# Mutating an antibody Fv against a Bacillota spore coat protein

The target is a spore coat protein from Bacillota: MREVDMLKDILNYRISSQILYNDYMIKVRNPEIRKMFAELRDDEMRSIVRLQQRIERLESKPKIIAKIFTSKPRY

The starting Fv, numbered sequentially along each chain: VH: QVQLVQSGAEVKKPGASVKVSCKAFGYTFTNHLIHWVRQAPGQGLEWVGWIVPLFGTTRYAQKFQGRVTMTRDTSISTAYMELSRLRSDDTAVYYCARGISSGNTRALAYWGQGTMVTVSS VL: DIQMTQSPSSVSASVGDRVTIACQASQSISNYLNWYQQRPGKAPQLLIYKASTLQSGVPSRFSGSGSGTDFTLTINSLQPEDFATYYCQQGDIGPLTFGGGTKLEIK

Predicted starting complex, target first:
């Protein structure tokens, strides 16, 4: 199994987790619980951005000079 | 006053399982995430995972995936961590911990007293 | 996964001294860096969160600074109760990760 394939599996898991946390936020009225899920969602978003950048670099290596990402993750 | 009280020390043989409890006092149990962190004798701190008590949602560190199960019983404000297929290198003090607030879950302000788990032949 | 490197691994100092402990993250963690004190046989205690904010009840002789990858914990005018092990911890991305610890010993 290639490293890229493992990273894509982790990425899909992180995206599914983000969707789940957003769904919980919609369903829950308690503002304290919403804050907790917002923090968990923001953690997944940062992880997703990092994984996407790493996968892009690995997939570009054999053929094309990788694009340089200079922007910071958004929250 | 926030307090986390853990179950007592355990001695296990390799291949067995252990279940540690963490009872919460002084706050609304379902409003706050519970972490589990371990420390082998003379070593540093290692994160095991967390649980969201309201829904039972969990996240585990990769090295424990498949061996750890975190659960809770909201009726008695208690979280559990079960570790299976124990090895000698699982010997550690296991802590439960809570973040500062529901909006700051990753700075661990409140800790249980720790539960020593010893795995020996 | 973010690696946290603490230095030094141990330091000897006297009561009244000023001590600095360094913590370096393998990638930027913004200001999501926490510091803990652990006395032998006790659970860790949160000292500082978000790099520089003192936890309630922590004496003002403790201070934290840094952002990005490089962080420091400073203890001014050491007291006898400050001889313990100190850990940094990142809470920004992914699994929580801790530094290896710095043992502060009495000279």
């Amino acid at each position: 199994m290639r490293e890229v394939d493992m990273l894509k599996d982790i990425l899909n898991y992180r995206i599914s987790s983000q969707i789940l946390y957003n769904d919980y936020m919609i369903k829950v009225r308690n503002p304290e619980i919403r804050k907790m899920f917002a923090e968990l969602r923001d953690d997944e978003m940062r992880s997703i951005v990092r994984l996407q950048q790493r996968i892009e670099r690995l997939e570009s290596k054999p053929k094309i000079i990788a694009k340089i990402f200079t922007s910071k993750p958004r929250y | 006053q926030v307090q986390l009280v853990q179950s007592g020390a355990e001695v296990k043989k390799p291949g067995a399982s252990v279940k540690v409890s963490c009872k919460a006092f002084g706050y609304t149990f379902t409003n706050h995430l519970i972490h589990w962190v371990r420390q082998a004798p003379g070593q540093g701190l290692e994160w095991v995972g967390w649980i969201v008590p309201l829904f039972g949602t969990t996240r585990y560190a990769q090295k424990f995936q498949g061996r750890v199960t975190m659960t809770r019983d909201t009726s008695i404000s208690t979280a559990y961590m079960e570790l299976s297929r124990l090895r000698s290198d699982d010997t550690a003090v296991y802590y439960c911990a809570r973040g500062i607030s529901s909006g700051n879950t990753r700075a661990l302000a409140y800790w249980g007293q720790g539960t020593m788990v010893t795995v020996s032949s | 996964d973010i690696q946290m490197t603490q230095s030094p691994s141990s330091v000897s100092a006297s009561v009244g001294d000023r001590v600095t402990i360094a913590c370096q993250a393998s990638q930027s963690i913004s200001n999501y860096l926490n510091w803990y004190q652990q006395r032998p046989g006790k659970a860790p205690q949160l000292l500082i969160y978000k790099a520089s904010t003192l936890q309630s009840g922590v004496p003002s002789r403790f201070s934290g600074s840094g952002s990005g990858t490089d962080f420091t914990l400073t203890i001014n005018s050491l007291q006898p109760e400050d001889f313990a092990t100190y850990y940094c911890q990142q809470g920004d991305i992914g699994p929580l990760t801790f530094g290896g610890g710095t043992k502060l010993e009495i000279k």

None of these antibodies has been made or assayed, so every structure and binding effect is a prediction.

## Trial 1: heavy Val52→Ile

Heavy Val52→Ile, in CDR-H2, leaves predicted binding about the same. Valine lies against target Met36 and Phe37, while isoleucine meets Phe37 and Leu40, exchanging one hydrophobic partner for another. Hydrogen bonds from heavy Asn31 to target Asn30 and from the light Gly94 backbone to target Asp43 also drop out. The starting design remains the template, the best design so far.

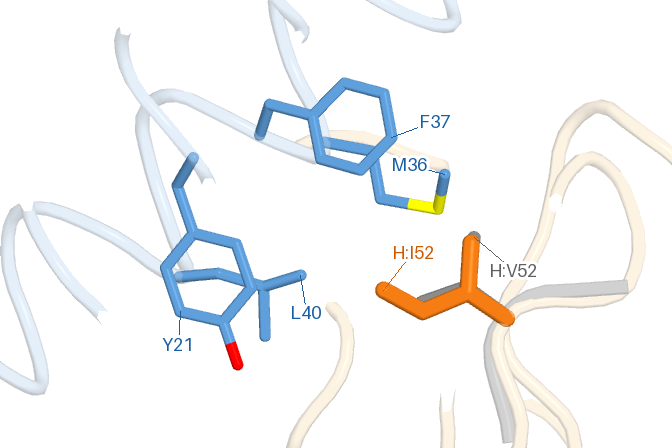
Heavy Val52→Ile, with the old side chain gray, the new one orange, and target Tyr21, Met36, Phe37 and Leu40 blue. Throughout, dashed lines are the polar contacts of just the one model drawn; the text counts only contacts that most of the models share.

## Trial 2: heavy Thr57→Trp

With heavy Thr57→Trp, also in CDR-H2, the modelled interface improves. Threonine only grazes target Tyr21 and Tyr24, whereas the indole settles against both and reaches Leu20 and Phe37. Covering this aromatic, hydrophobic patch probably outweighs the packing lost between heavy Val52 and target Phe37, and between light Asp92 and target Arg46. Trp57 joins the template.

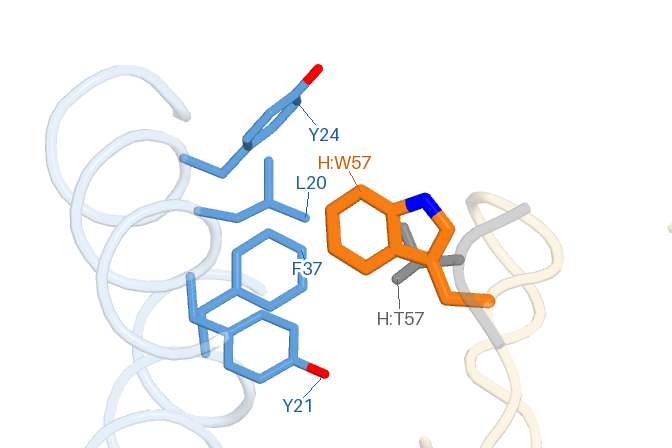
Heavy Thr57→Trp beside target Leu20, Tyr21, Tyr24 and Phe37.

## Trial 3: heavy Arg106→Ile

The CDR-H3 mutant heavy Arg106→Ile is predicted to bind much more weakly. Although near the positive target Arg46, the arginine rests against target Glu39 and Asp43 and forms a salt bridge with Glu39. The mutant cannot be placed reliably, so its contacts are unknown, but a short nonpolar side chain seems poorly suited to these carboxylates. Arg106 stays.

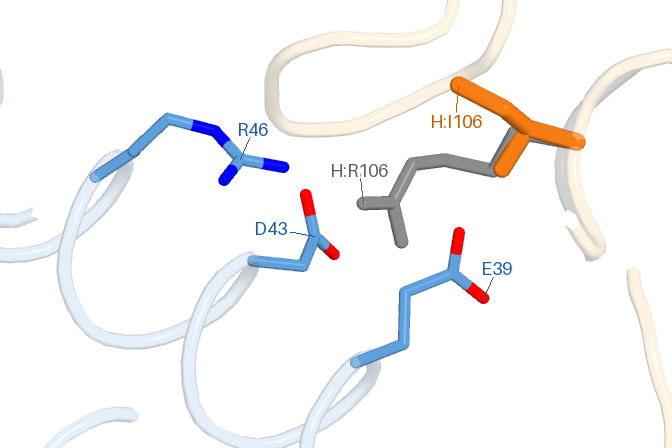
Heavy Arg106→Ile overlaid on the template's pose, with target Glu39, Asp43 and Arg46.

## Trial 4: heavy Ser102→Thr

The modelled interface deteriorates with heavy Ser102→Thr in CDR-H3. Threonine keeps serine's hydrogen bonds to target Glu32 and the Met36 backbone, and adds packing against Lys35 and Met36. However, heavy Asn31 loses contact with target Asn30 and Glu32, and light Gly94 loses its hydrogen bond to target Asp43. The extra methyl may shift how the Fv sits. The template keeps serine.

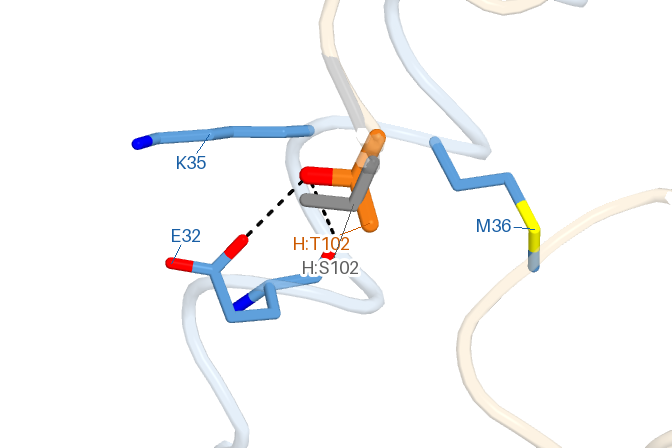
Heavy Ser102→Thr with target Glu32, Lys35 and Met36.

## Trial 5: light Asp92→Tyr

Light Asp92→Tyr, in CDR-L3, gives an Fv predicted to bind more weakly. Aspartate forms salt bridges with target Arg46 and Arg50. Tyrosine retains the backbone hydrogen bond to Arg46 and leans against it, but that apparently cannot replace the charge pairing. Heavy Leu33 also loses contact with target Leu40. The mutation is dropped.

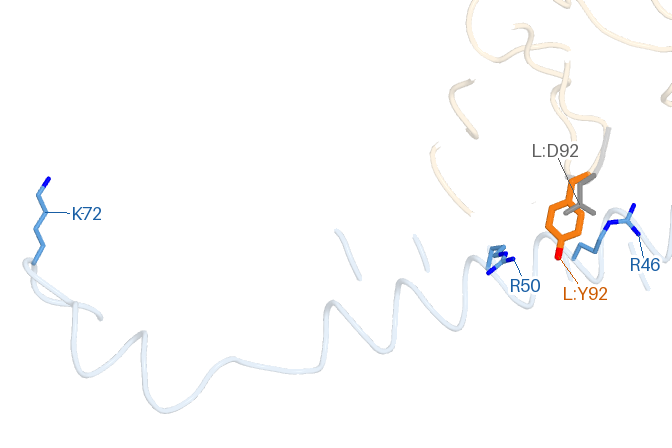
Light Asp92→Tyr with target Arg46, Arg50 and Lys72.

## Trial 6: light Ser28→Asp

Predicted binding holds steady with light Ser28→Asp in CDR-L1. Both residues hydrogen-bond to target Arg50 through the backbone, and the new carboxylate gains no salt bridge. Elsewhere, heavy Arg59 picks up contact with target Tyr13 and a hydrogen bond to Ser17, without evident benefit. The template is unchanged.

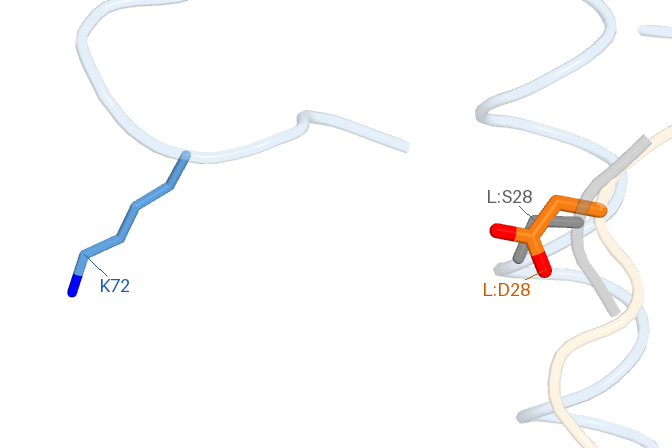
Light Ser28→Asp shown with target Lys72.

## Trial 7: heavy Gly103→His

With heavy Gly103→His in CDR-H3, the Fv is predicted to bind more weakly. Glycine makes only glancing contact with target Lys35 and Glu39. Histidine might crowd that spot or disturb the loop's shape, but the mutant's placement is too uncertain to tell. Glycine is retained.

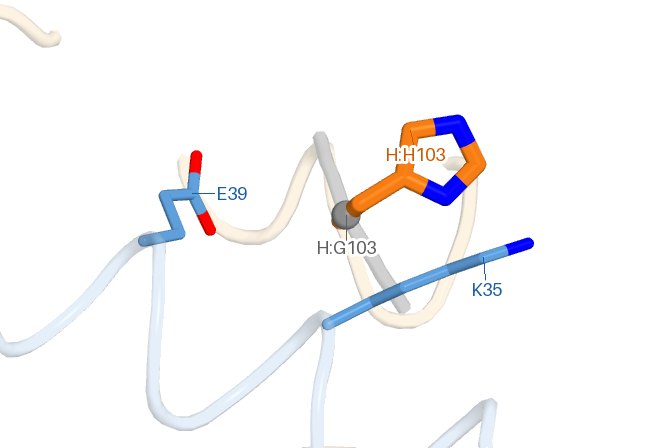
Heavy Gly103→His near target Lys35 and Glu39.

## Trial 8: light Asp92→Leu

The light Asp92→Leu mutant is predicted to bind far more weakly. It yields no trustworthy model of the complex, but leucine cannot make aspartate's salt bridges to target Arg46 and Arg50. Together with the tyrosine result, this suggests that the negative charge matters here. Asp92 stays.

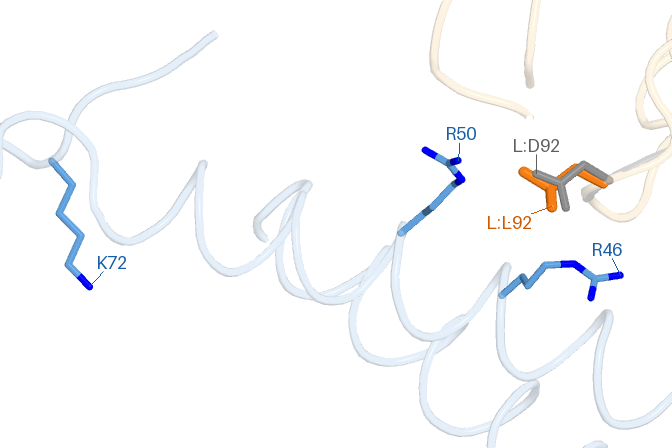
Light Asp92→Leu with target Arg46, Arg50 and Lys72.

## Trial 9: light Gly94→Ala

Light Gly94→Ala, in CDR-L3, improves the modelled interface. Both residues make the same backbone hydrogen bond to target Asp43. Meanwhile, heavy Val52 and Arg106 lose packing against target Met36 and Glu39 respectively, and heavy Arg59 loses a hydrogen bond to target Tyr21. The contacts therefore do not explain the gain, though alanine may steady the loop by restricting its backbone. Ala94 enters the template alongside heavy Trp57.

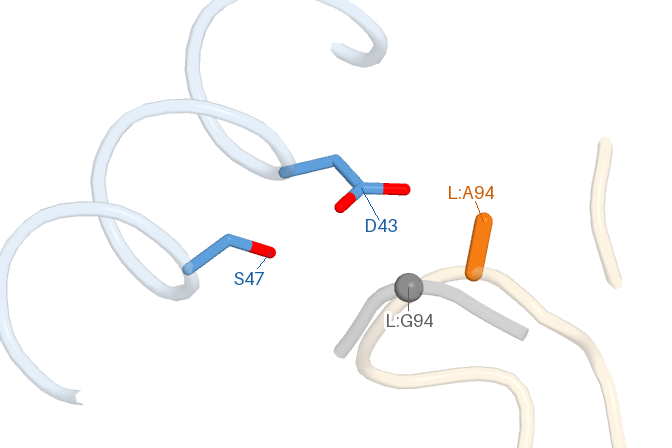
Light Gly94→Ala beside target Asp43 and Ser47.

## Trial 10: heavy Val52→Ile

On the updated template, heavy Val52→Ile makes no appreciable difference to predicted binding. Valine now contacts only target Phe37, and isoleucine adds Met36 and Leu40. Either branched side chain seems adequate, and touching more residues brings no advantage in itself. Valine remains.

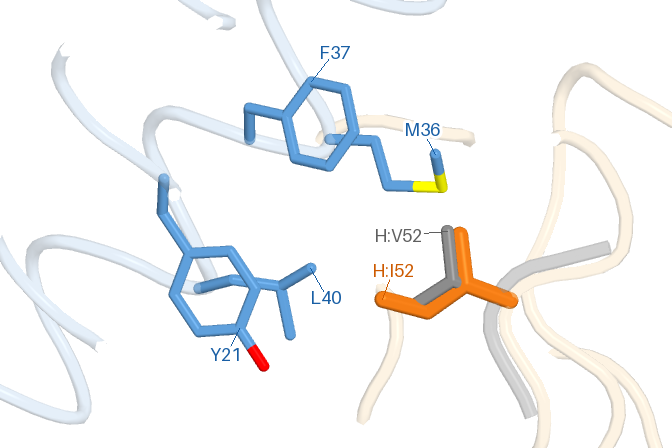
Heavy Val52→Ile among target Tyr21, Met36, Phe37 and Leu40.

## Trial 11: light Ile93→Glu

After light Ile93→Glu in CDR-L3, the modelled interface deteriorates. Isoleucine lies along target Arg46 and Arg50. Glutamate trades that packing for a salt bridge with Arg50, which loses its hydrogen bond to light Gln27. Heavy Arg59 also gains a salt bridge with target Asp43. The new charge pairs may not repay the lost contacts and the cost of stripping water from a carboxylate. Ile93 is kept.

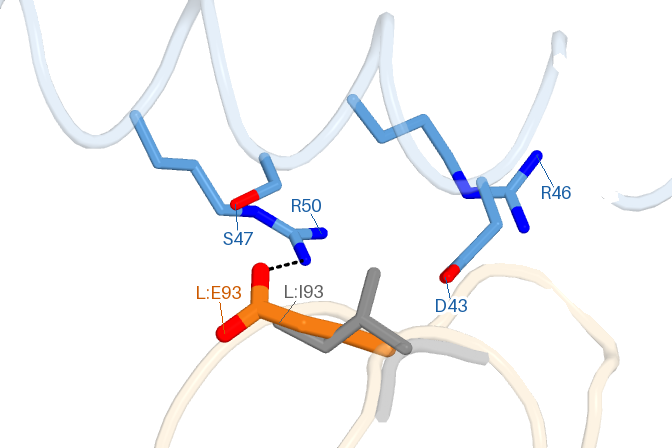
Light Ile93→Glu with target Asp43, Arg46, Ser47 and Arg50.

## Trial 12: light Ile93→Phe

Light Ile93→Phe makes the modelled interface deteriorate sharply. Phenylalanine preserves the contacts with target Arg46 and Arg50 and adds Ser47, so the contacts alone do not account for the drop. One possibility is that the rigid ring is too bulky to fit comfortably against this helix. The template stands.

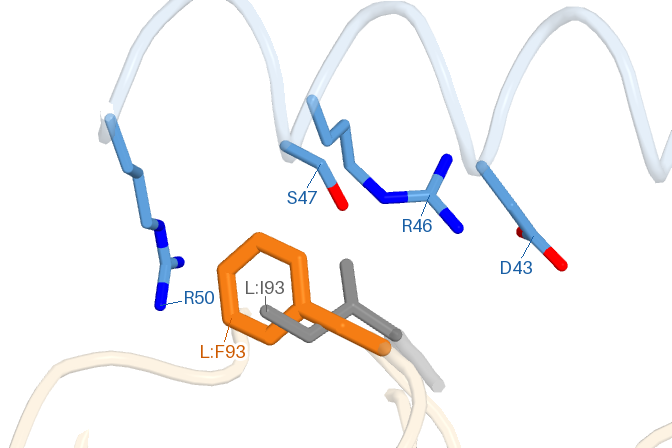
Light Ile93→Phe beside target Asp43, Arg46, Ser47 and Arg50.

## Trial 13: heavy Leu54→Arg

An Fv carrying heavy Leu54→Arg in CDR-H2 is predicted to bind much more weakly. Leucine makes a hydrophobic contact with target Ile33. No dependable arrangement emerges for the mutant, but a charged guanidinium is plausibly a poor partner for that nonpolar side chain. Leucine stays.

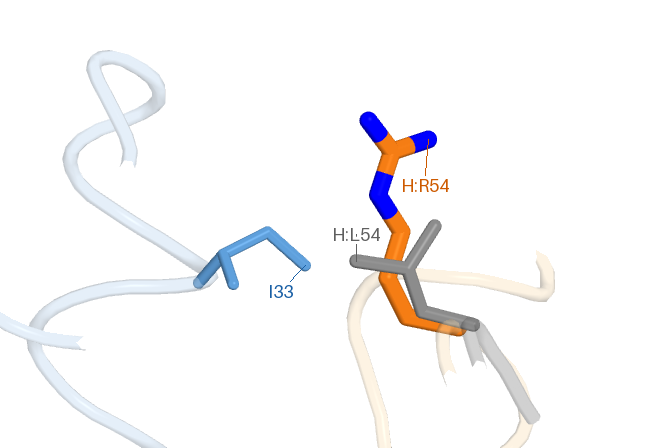
Heavy Leu54→Arg overlaid on the template's pose, with target Ile33.

## Trial 14: heavy Ser102→Glu

With heavy Ser102→Glu, the design is predicted to bind far more weakly. Serine hydrogen-bonds to both the side chain and the backbone of target Glu32. Glutamate would probably bring excess length and a repelling charge to that spot, although the mutant's binding geometry is unresolved. The mutation is not carried forward.

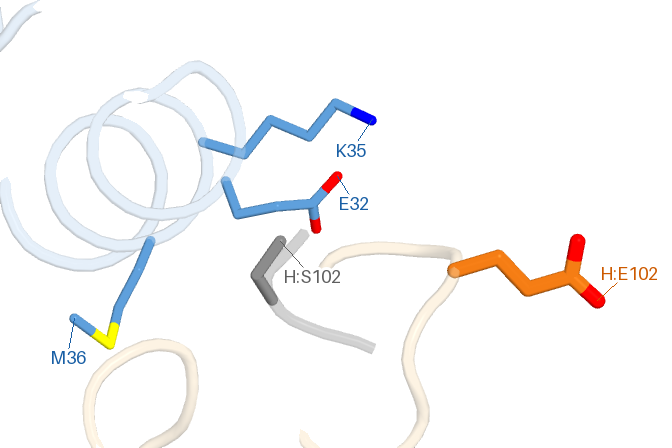
Heavy Ser102→Glu overlaid on the template's pose, with target Glu32, Lys35 and Met36.

## Trial 15: heavy Asn31→Arg

For heavy Asn31→Arg, in CDR-H1, the modelled interface deteriorates. Arginine keeps asparagine's contacts with target Glu32 and Ile33 and adds a salt bridge to Glu32. However, heavy Ser102 loses its hydrogen bond to that same carboxylate, suggesting that the new interaction displaces a more useful one. The template keeps Asn31.

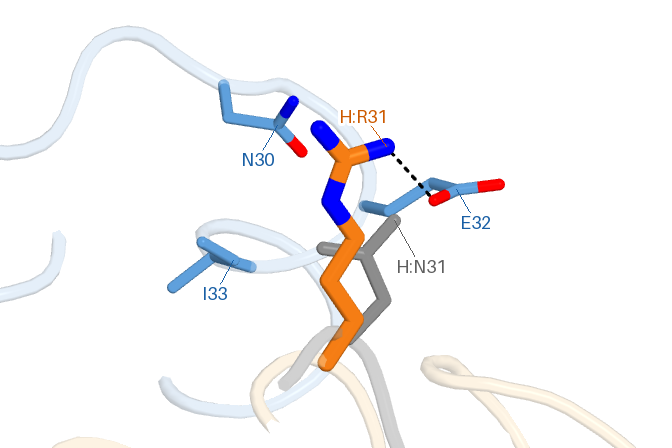
Heavy Asn31→Arg near target Asn30, Glu32 and Ile33.

## Trial 16: light Ile93→Ser

The light Ile93→Ser mutant is predicted to bind about as tightly as the template. A hydrogen bond to target Arg50 replaces the packing against Arg46 and Arg50. Hydrophobicity thus seems optional here, and the trouble with glutamate and phenylalanine more likely lies in charge and bulk. Isoleucine remains.

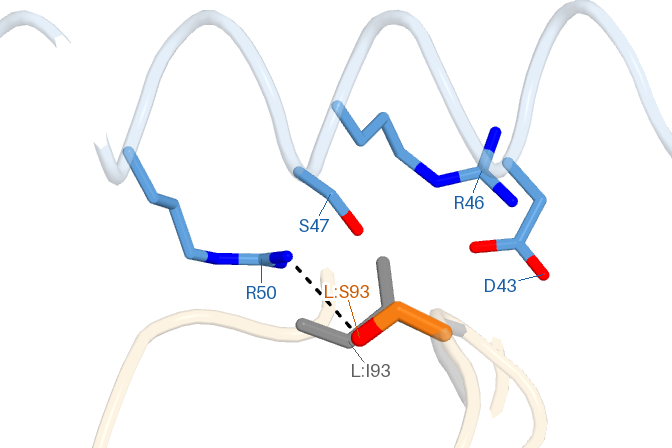
Light Ile93→Ser with target Asp43, Arg46, Ser47 and Arg50.

## Trial 17: light Tyr32→Arg

Light Tyr32→Arg, in CDR-L1, gives an Fv predicted to bind more tightly. Both side chains rest against target Arg46, and the new one brings a like charge close to it, so the contacts offer no clear explanation. Nearby carboxylates such as light Asp92 might soften the repulsion. Arg32 joins the template.

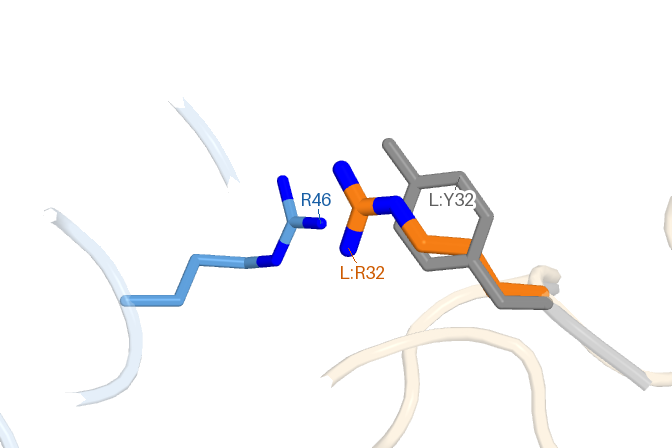
Light Tyr32→Arg beside target Arg46.

## The final design: heavy Thr57→Trp, light Gly94→Ala and light Tyr32→Arg

The best design combines these three mutations and is predicted to bind much more tightly than the starting Fv, with moderate confidence in its modelled interface.

Its sequence: VH: QVQLVQSGAEVKKPGASVKVSCKAFGYTFTNHLIHWVRQAPGQGLEWVGWIVPLFGWTRYAQKFQGRVTMTRDTSISTAYMELSRLRSDDTAVYYCARGISSGNTRALAYWGQGTMVTVSS VL: DIQMTQSPSSVSASVGDRVTIACQASQSISNRLNWYQQRPGKAPQLLIYKASTLQSGVPSRFSGSGSGTDFTLTINSLQPEDFATYYCQQGDIAPLTFGGGTKLEIK

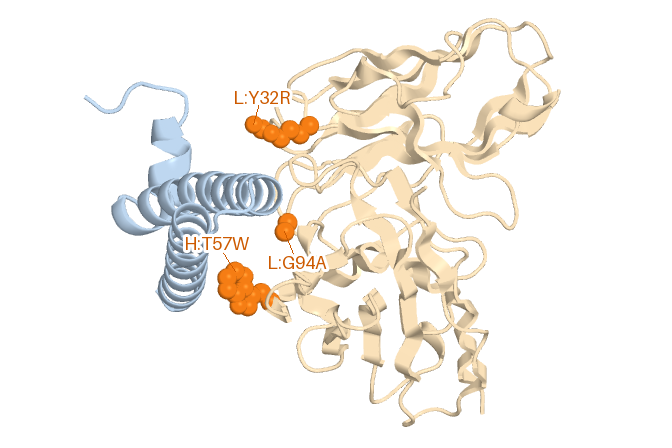
The final complex, with the target pale blue, the binder pale orange and the mutated side chains as orange spheres.

## What this target wants from a binder

The predictions favor hydrophobic coverage of the helical surface formed by target Leu20, Tyr21, Tyr24, Ile33, Met36, Phe37 and Leu40. Tryptophan suits heavy position 57, leucine suits 54, and valine or isoleucine serves at 52. Heavy Leu33, Trp50 and Phe55 complete the patch but go untested.

Facing the acidic target Glu32, Glu39 and Asp43, the models favor a small hydroxyl at heavy 102, glycine at 103 and arginine at 106, with heavy Asn31 and Thr105 supplying further hydrogen bonds. Around target Arg46 and Arg50, they favor aspartate at light 92, isoleucine or serine at 93, alanine at 94 and, less intuitively, arginine at 32.

The predictions argue against enlarging heavy 102 or 103, removing the charge at heavy 106 or light 92, placing arginine at heavy 54, or putting phenylalanine at light 93. They also discourage adding a salt bridge at the expense of existing contacts, as with heavy Arg31 and light Glu93.